Designing a nanobody against a DUF971 domain-containing protein

The starting design is a nanobody (VHH) modelled against a DUF971 domain-containing protein from Chitinibacteraceae.

Target: MNPVQLELTPKVLRVSWADLRAEFSFPQLRAECRCTECQAAWLQGEKPDIQPGLVVRDITLIGYYAIQLHFSDGHERGIFPWDYLYKLAINH

Starting nanobody: QVQLQESGGGLVQAGGSLRLSCAASGRLSNFKPVGWFRQAPGTEREFVAAIDVFFGSTYYADSVKGRFTISIDKAKNTVYLQMNSLKPEDTAVYYCAARSLSDTSGEYDYWGQGTQVTVSS

Structure prediction before any mutation:
């Protein structure tokens, strides 16, 4: 499900769908990254090492289905599909 | 209220195969990963394999790579562990575990009761 609005602020990513608005903190998004580098630790249930003051510096659109988040710790390969973000939002 | 129930354990000869099942009482789409752990007497519980429910990617402990396969059937709300080429060292209680979508800790927080696997020489 594609959002109608996306807003990156200094502290959160806001995503709005027709039926739902959600805010995602940057530590939350970083902990949910499932790129190749994060996959093994994430699947093993290892706690992520999230630096204080972590931010998302930039967002790259990946087709019409996802965004790539560029974190200030240099971690830039995480892809976040809109459907995944929606599932995270409805399970708060 | 989500419950995980393992089945398929038993006694098998070395070199044999077993398939473990983990049935969830809730929808599997409500979990981030589902995985298998095992514990032999006198040891710490160890990771075996996990599958990412959303992306479908898998990860295996080195000791089981090439022998075990984790899979998911979302229609049956069940995760499987196919165990081939079993060794006596695989003898353990096997636990299904999951992390919910609402979990913020990064740790597995739902656990089944376990199923015994015994591999005889």
């Amino acid at each position: 499900m594609n959002p109608v609005q996306l807003e990156l602020t200094p502290k959160v990513l806001r995503v709005s769908w027709a039926d739902l608005r959600a805010e995602f903190s940057f530590p939350q998004l970083r902990a949910e990254c499932r790129c190749t580098e994060c996959q093994a630790a994430w699947l093993q249930g290892e706690k992520p090492d999230i630096q204080p003051g972590l931010v998302v510096r930039d967002i790259t659109l990946i087709g019409y289905y996802a965004i790539q988040l560029h974190f200030s710790d240099g971690h830039e390969r995480g892809i976040f599909p809109w459907d995944y973000l929606y599932k995270l939002a409805i399970n708060h | 209220q989500v419950q995980l129930q393992e089945s398929g354990g038993g006694l098998v000869q070395a070199g044999g195969s077993l398939r473990l099942s983990c049935a969830a009482s809730g929808r599997l789409s409500n979990f981030k990963p589902v995985g298998w752990f095992r514990q032999a007497p006198g040891t710490e519980r160890e990771f075996v394999a996990a599958i990412d429910v959303f992306f479908g990617s898998t990860y295996y402990a080195d000791s089981v790579k090439g022998r075990f396969t984790i899979s998911i059937d979302k229609a049956k709300n069940t995760v499987y562990l196919q165990m081939n080429s079993l060794k006596p060292e695989d003898t353990a209680v096997y636990y299904c575990a999951a992390r919910s979508l609402s979990d913020t800790s990064g740790e597995y927080d739902y656990w089944g009761q376990g199923t015994q696997v015994t591999v005889s020489s």

Numbering is sequential along each chain, without an antibody scheme. All three binder CDRs meet the target's helical stretch around W42 and L43, while CDR2 and CDR3 also reach its helix carrying K87. Structures and outcomes all come from prediction, so real binding may differ. Each variant is compared with the parent, the best design so far, and mutations are always in the binder.

1. What would you anticipate from S29N/F54Y/Y59V? A large predicted decline, with no reliable pose. In the parent, S29 grazes target K87, F54 packs against target P81, D83, Y84 and K87, and Y59 covers target A40, L43 and Q44. Valine may be too short to replace that tyrosine.

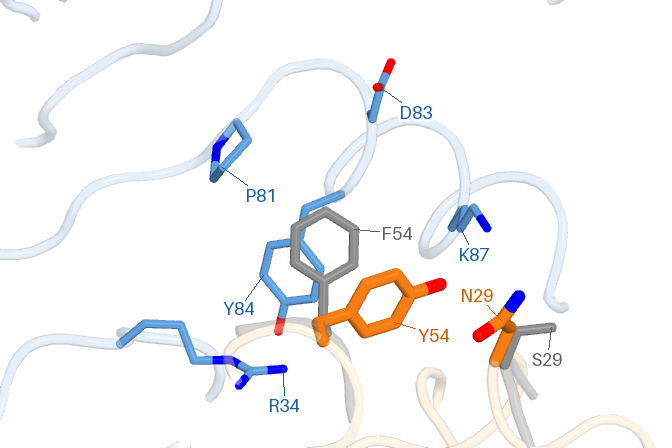
F54Y and S29N near target P81, Y84 and K87, with old side chains gray, new ones orange and target residues blue. These views use one predicted model apiece and draw its polar contacts as dashes; the text goes by what most predictions agree on, which may be fewer bonds.

2. Suppose P33W/Y59Q were present: would the nanobody bind more poorly? Yes, far more poorly, the model predicts, and its placement is uncertain. Binder P33 rests against target W42, where tryptophan may be too bulky, and glutamine removes the ring at 59.

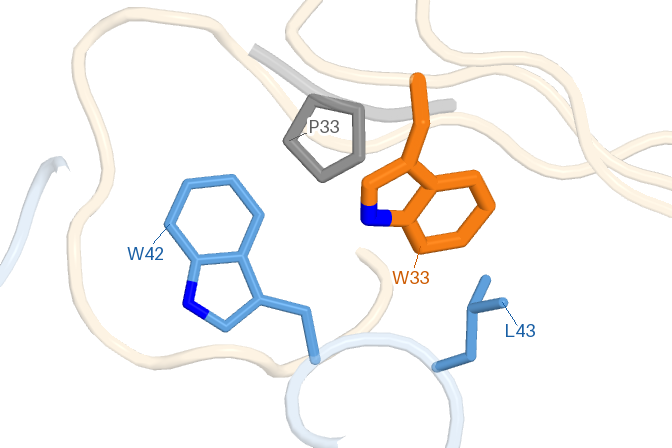
P33W beside target W42 and L43.

3. Could you check whether D52I/L101Y/S102D makes a stronger partner? No, a much weaker one is predicted, without a dependable pose. Isoleucine cannot keep binder D52's salt bridge to target R34, a plausible cost. The CDR3 mutations also alter residues facing target K87 and N91.

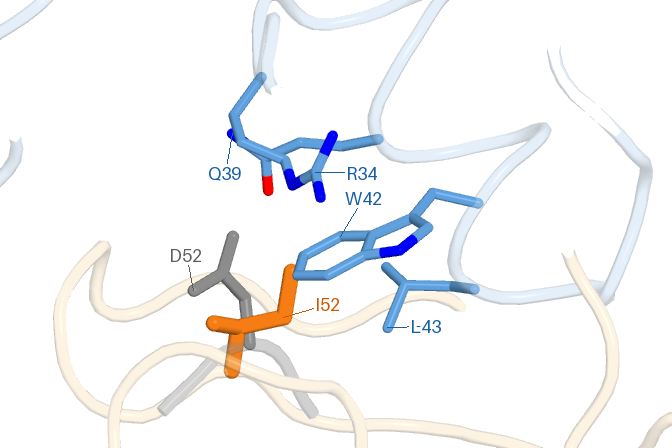
D52I near target R34, Q39 and W42.

4. Assess whether I51R/L101K/G106D damages binding. It does; predicted binding suffers and docking is unresolved. Binder I51 and G106 only brush the target, but the new charges may clash: lysine replaces a leucine against target K87, and aspartate arrives near target E46.

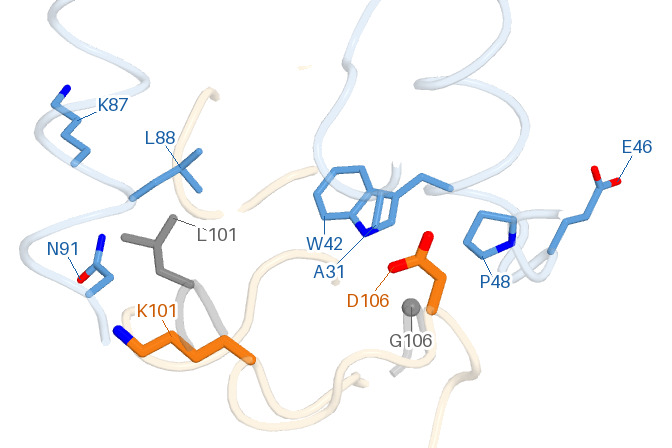
G106D and L101K with target E46, P48, K87 and N91.

5. Does F54H/Y59L/S105D reduce binding? Yes, the model expects so, and settles on no pose. Binder S105 hardly reaches target K47, so the likelier costs are the more polar ring at 54 and the lost ring at 59.

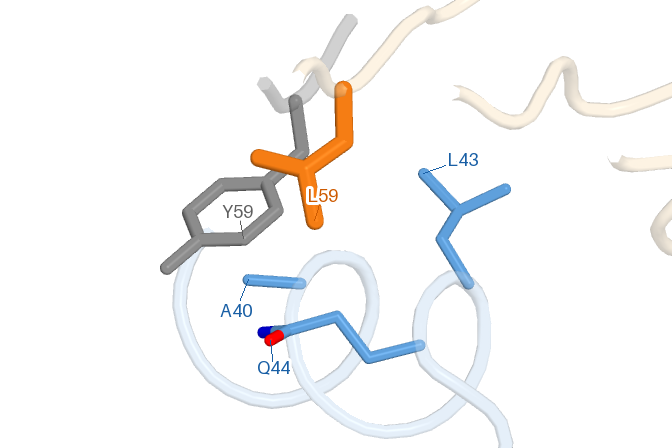
Y59L beside target A40, L43 and Q44.

6. What outcome would you expect from F54I/Y59L/R99T? A steep predicted decline, with no trustworthy arrangement. Two CDR2 rings go, and threonine is probably too short to copy binder R99, which lies against target W42 and hydrogen-bonds to its backbone.

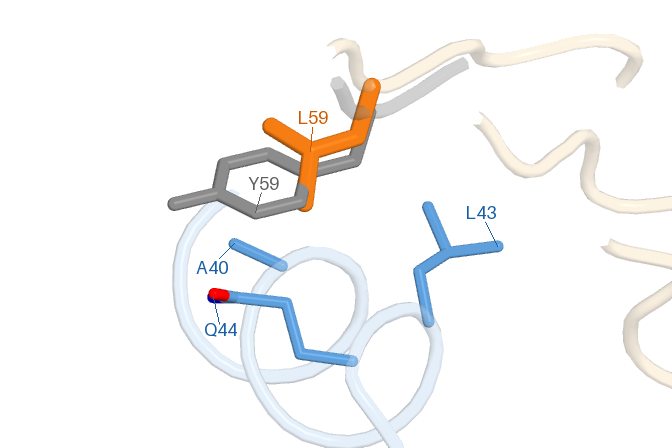
Y59L with target A40, L43 and Q44.

7. With F54M/S105T/Y108W, would the nanobody be a poorer binder? Yes, much poorer in the model, which cannot place it confidently. Binder Y108 hydrogen-bonds to the backbone of target L43 and packs against L43 and G45. Tryptophan lacks its hydroxyl, and methionine lacks F54's flat face; either could matter.

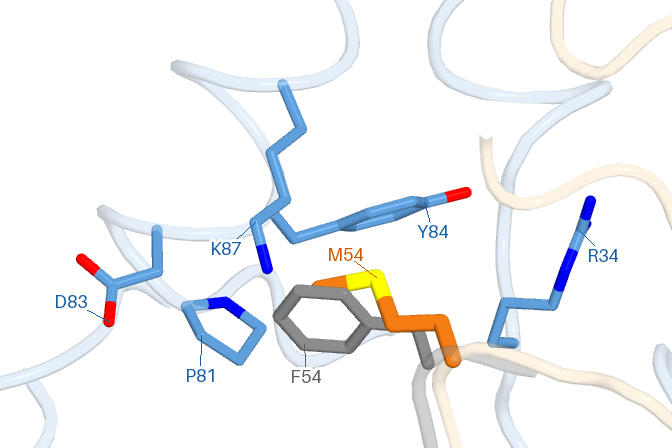
F54M near target P81, D83, Y84 and K87.

8. Does P33V/D52M/F55Y give the target a stronger partner? No, a far weaker one is expected, with no clear pose. Methionine removes the charge paired with target R34. The other mutations add a branched side chain beside target W42 and a hydroxyl to the ring against target R34 and P81.

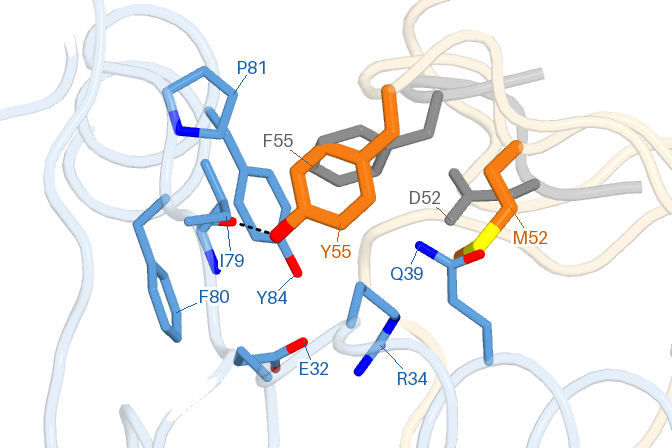
F55Y and D52M near target R34, Q39 and P81.

9. Assess whether K32S/A50G harms binding. It doesn't; predicted binding is stable. Serine still packs against target W42 but gives up the salt bridge to target E32, and glycine scarcely reaches target L43. Neighbors appear to compensate: binder R99 pairs with E32, while binder P33 and F47 close on L43. The parent stays.

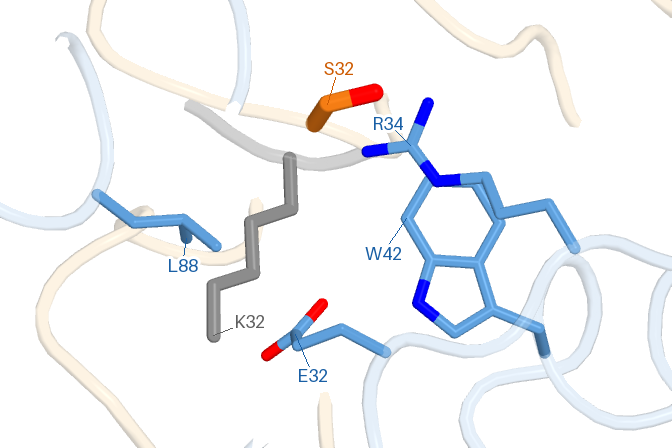
K32S near target E32, R34 and W42.

10. Does N30S/D52Y/G106Y reduce binding? Yes, sharply in the prediction, leaving no convincing pose. Binder N30 has no lasting contact and G106 only marginal ones. Suspicion falls on position 52, where a bulky neutral ring replaces the partner of target R34.

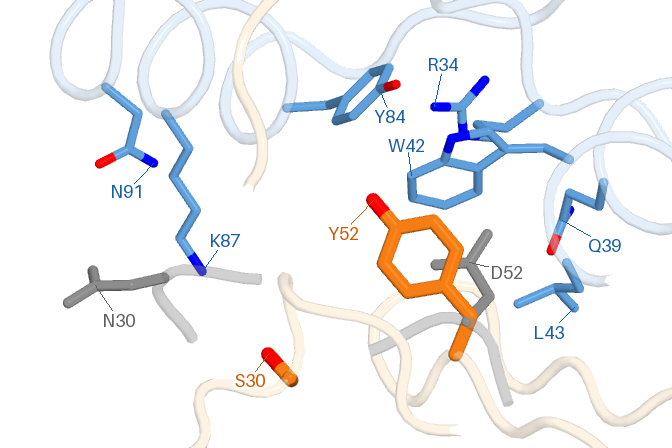
D52Y and N30S with target R34, W42 and K87.

11. What would you anticipate from F54Q/Y108T? A large predicted decline, with docking undetermined. Smaller polar side chains replace two rings, probably sacrificing packing around both target Y84 and target L43.

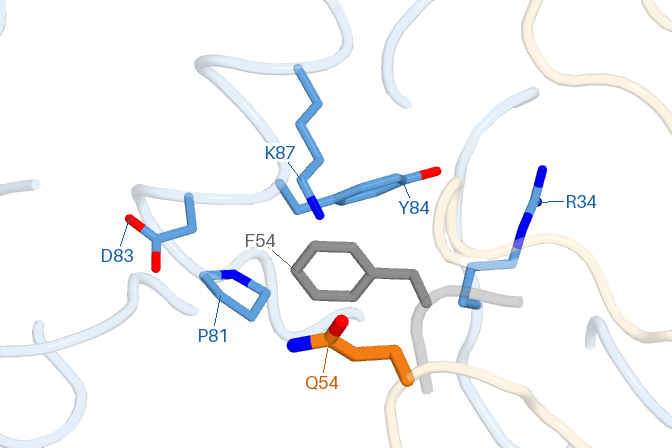
F54Q near target P81, D83, Y84 and K87.

12. Suppose L28I/L101Y/G106Y were present: would the nanobody bind more poorly? No, it is predicted to bind better, and becomes the parent. Where glycine skimmed the surface, binder Y106 packs against target A31, K47 and P48. Binder Y101 adds target L88 to its contacts, while I28 makes no steady contact. Elsewhere, binder S29's backbone hydrogen-bonds to target K87 and binder F55 gains target Y84, though packing of F54 on target P81 and K32 on target E32 lapses. Both tyrosines appeared earlier alongside D52 mutations, which strengthens the suspicion that losing the aspartate hurt those variants.

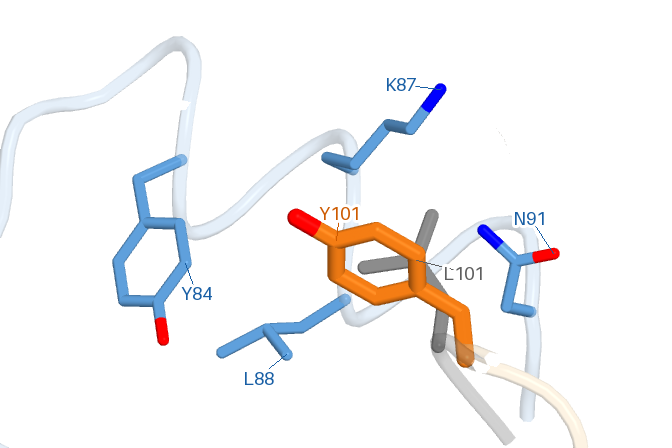
L101Y beside target Y84, K87, L88 and N91.

13. Could you check whether P33A/S57G/Y101L makes a stronger partner? Yes, a stronger one is predicted, and it becomes the parent. Alanine keeps the contact with target W42, glycine gives up a hydrogen bond to target Q39, and the restored leucine lets go of target L88. Binder F54 regains target P81. Smaller residues may let the loops settle, but the contacts do not clearly explain the gain.

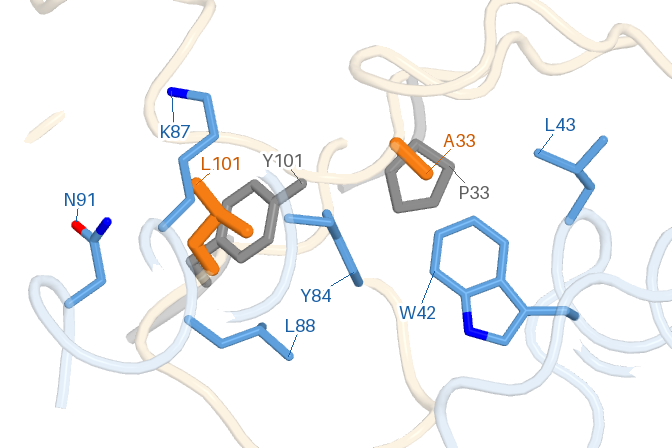
Y101L and P33A with target W42, K87 and N91.

14. Assess whether F31L/D103S damages binding. It doesn't; predicted binding improves, and both mutations are carried forward. Neither position touches the target steadily before or after, so contacts offer no explanation. An effect on loop shape or charge is possible.

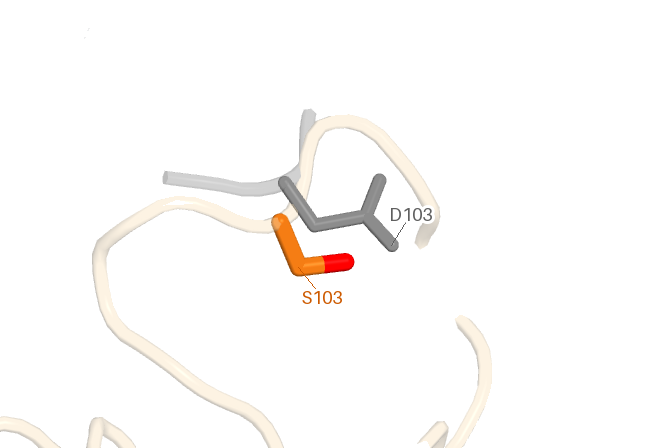
D103S, with no target residue close enough to be drawn.

15. Does F54E/R99K/L101I reduce binding? Yes, greatly in the model. Glutamate forms a salt bridge with target K87 but loses the ring's broad packing, and isoleucine loses hold of target K87 and N91. Lysine preserves the contacts with target W42. Binder D52 and F55 both leave target R34, and the new bridge apparently cannot repay these losses.

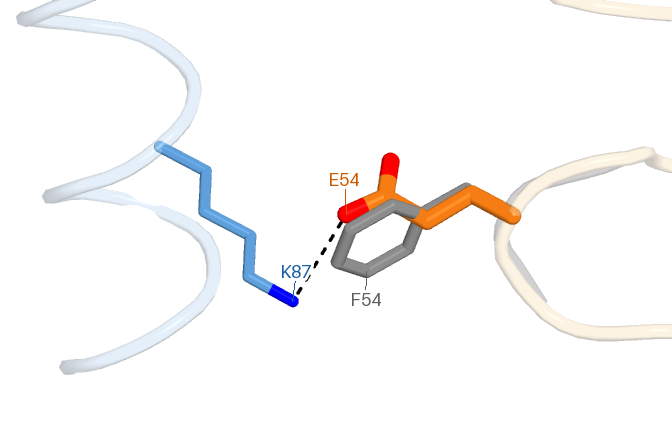
F54E and target K87, with the old binder laid onto the new pose.

16. What outcome would you expect from K32R/Y59G/R99P? A predicted decline. Arginine keeps the bridge to target E32 but approaches the like charge of target R34. Glycine abandons most of Y59's packing, and proline loses the hydrogen bond to target W42. Binder D52 again trades target R34 for Q39.

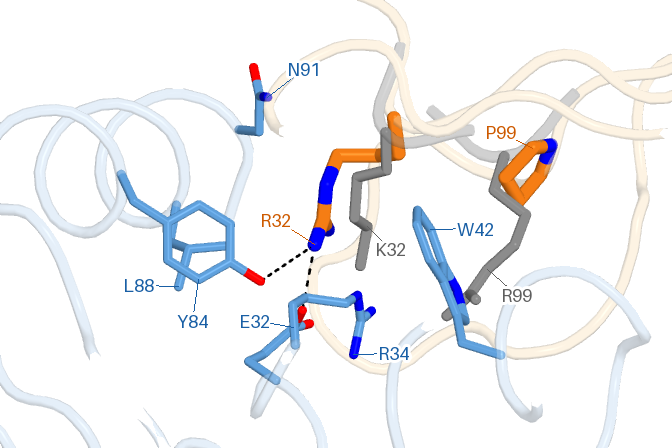
K32R and R99P near target E32, R34 and W42.

17. With K32D/F54I/R99E, would the nanobody be a poorer binder? Yes, far poorer by prediction. Aspartate loses the bridge to target E32, and isoleucine merely grazes target K87. Glutamate still hydrogen-bonds to target W42 but, unlike arginine in variant 9, cannot take over the pairing with E32. Binder D52's bridge to target R34 also breaks.

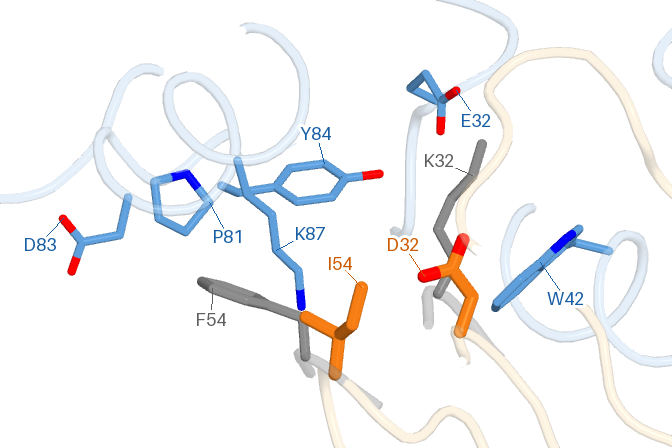
F54I and K32D with target E32, W42, Y84 and K87.

18. Does I51E/Y108D give the target a stronger partner? No, a much weaker one is computed, with no credible pose. Both mutations put acids near the hydrophobic target L43, and aspartate probably cannot reproduce Y108's packing or reach its backbone partner.

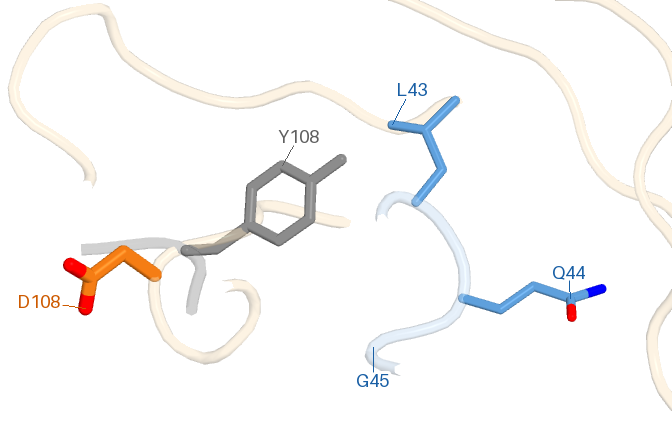
Y108D beside target L43, Q44 and G45.

The best design is variant 14, carrying L28I/F31L/P33A/S57G/D103S/G106Y. It has a confidently modelled interface and is predicted to bind far better than the start.

Final nanobody: QVQLQESGGGLVQAGGSLRLSCAASGRISNLKAVGWFRQAPGTEREFVAAIDVFFGGTYYADSVKGRFTISIDKAKNTVYLQMNSLKPEDTAVYYCAARSLSSTSYEYDYWGQGTQVTVSS

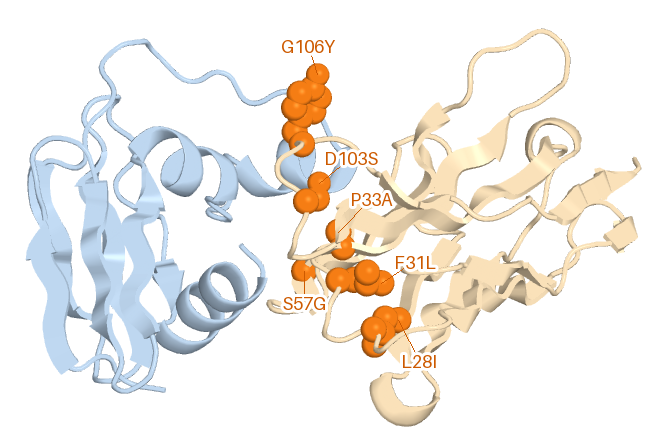
The final complex, with the target pale blue, the binder pale orange and side chains that differ from the start as orange spheres.

Because mutations always came in groups, individual roles remain inferences. The predictions favor broad packing around target W42 and L43, supplied by binder Y59 and Y108, with R99 and Y108 also hydrogen-bonding to the target's backbone. They favor phenylalanines at binder 54 and 55 against the patch around target P81 and Y84, and leucine or tyrosine at 101 against target K87 and N91. Aspartate at 52 suits target R34, and a positive side chain from 32 or 99 suits target E32. The best design also has small residues at 33 and 57 and a tyrosine at 106 covering target E46, K47 and P48.

The predictions disfavor replacing binder D52, F54, Y59, R99 or Y108, since every variant that does so fares worse. They also argue against placing like charges together or trading a well-packed ring for a single salt bridge.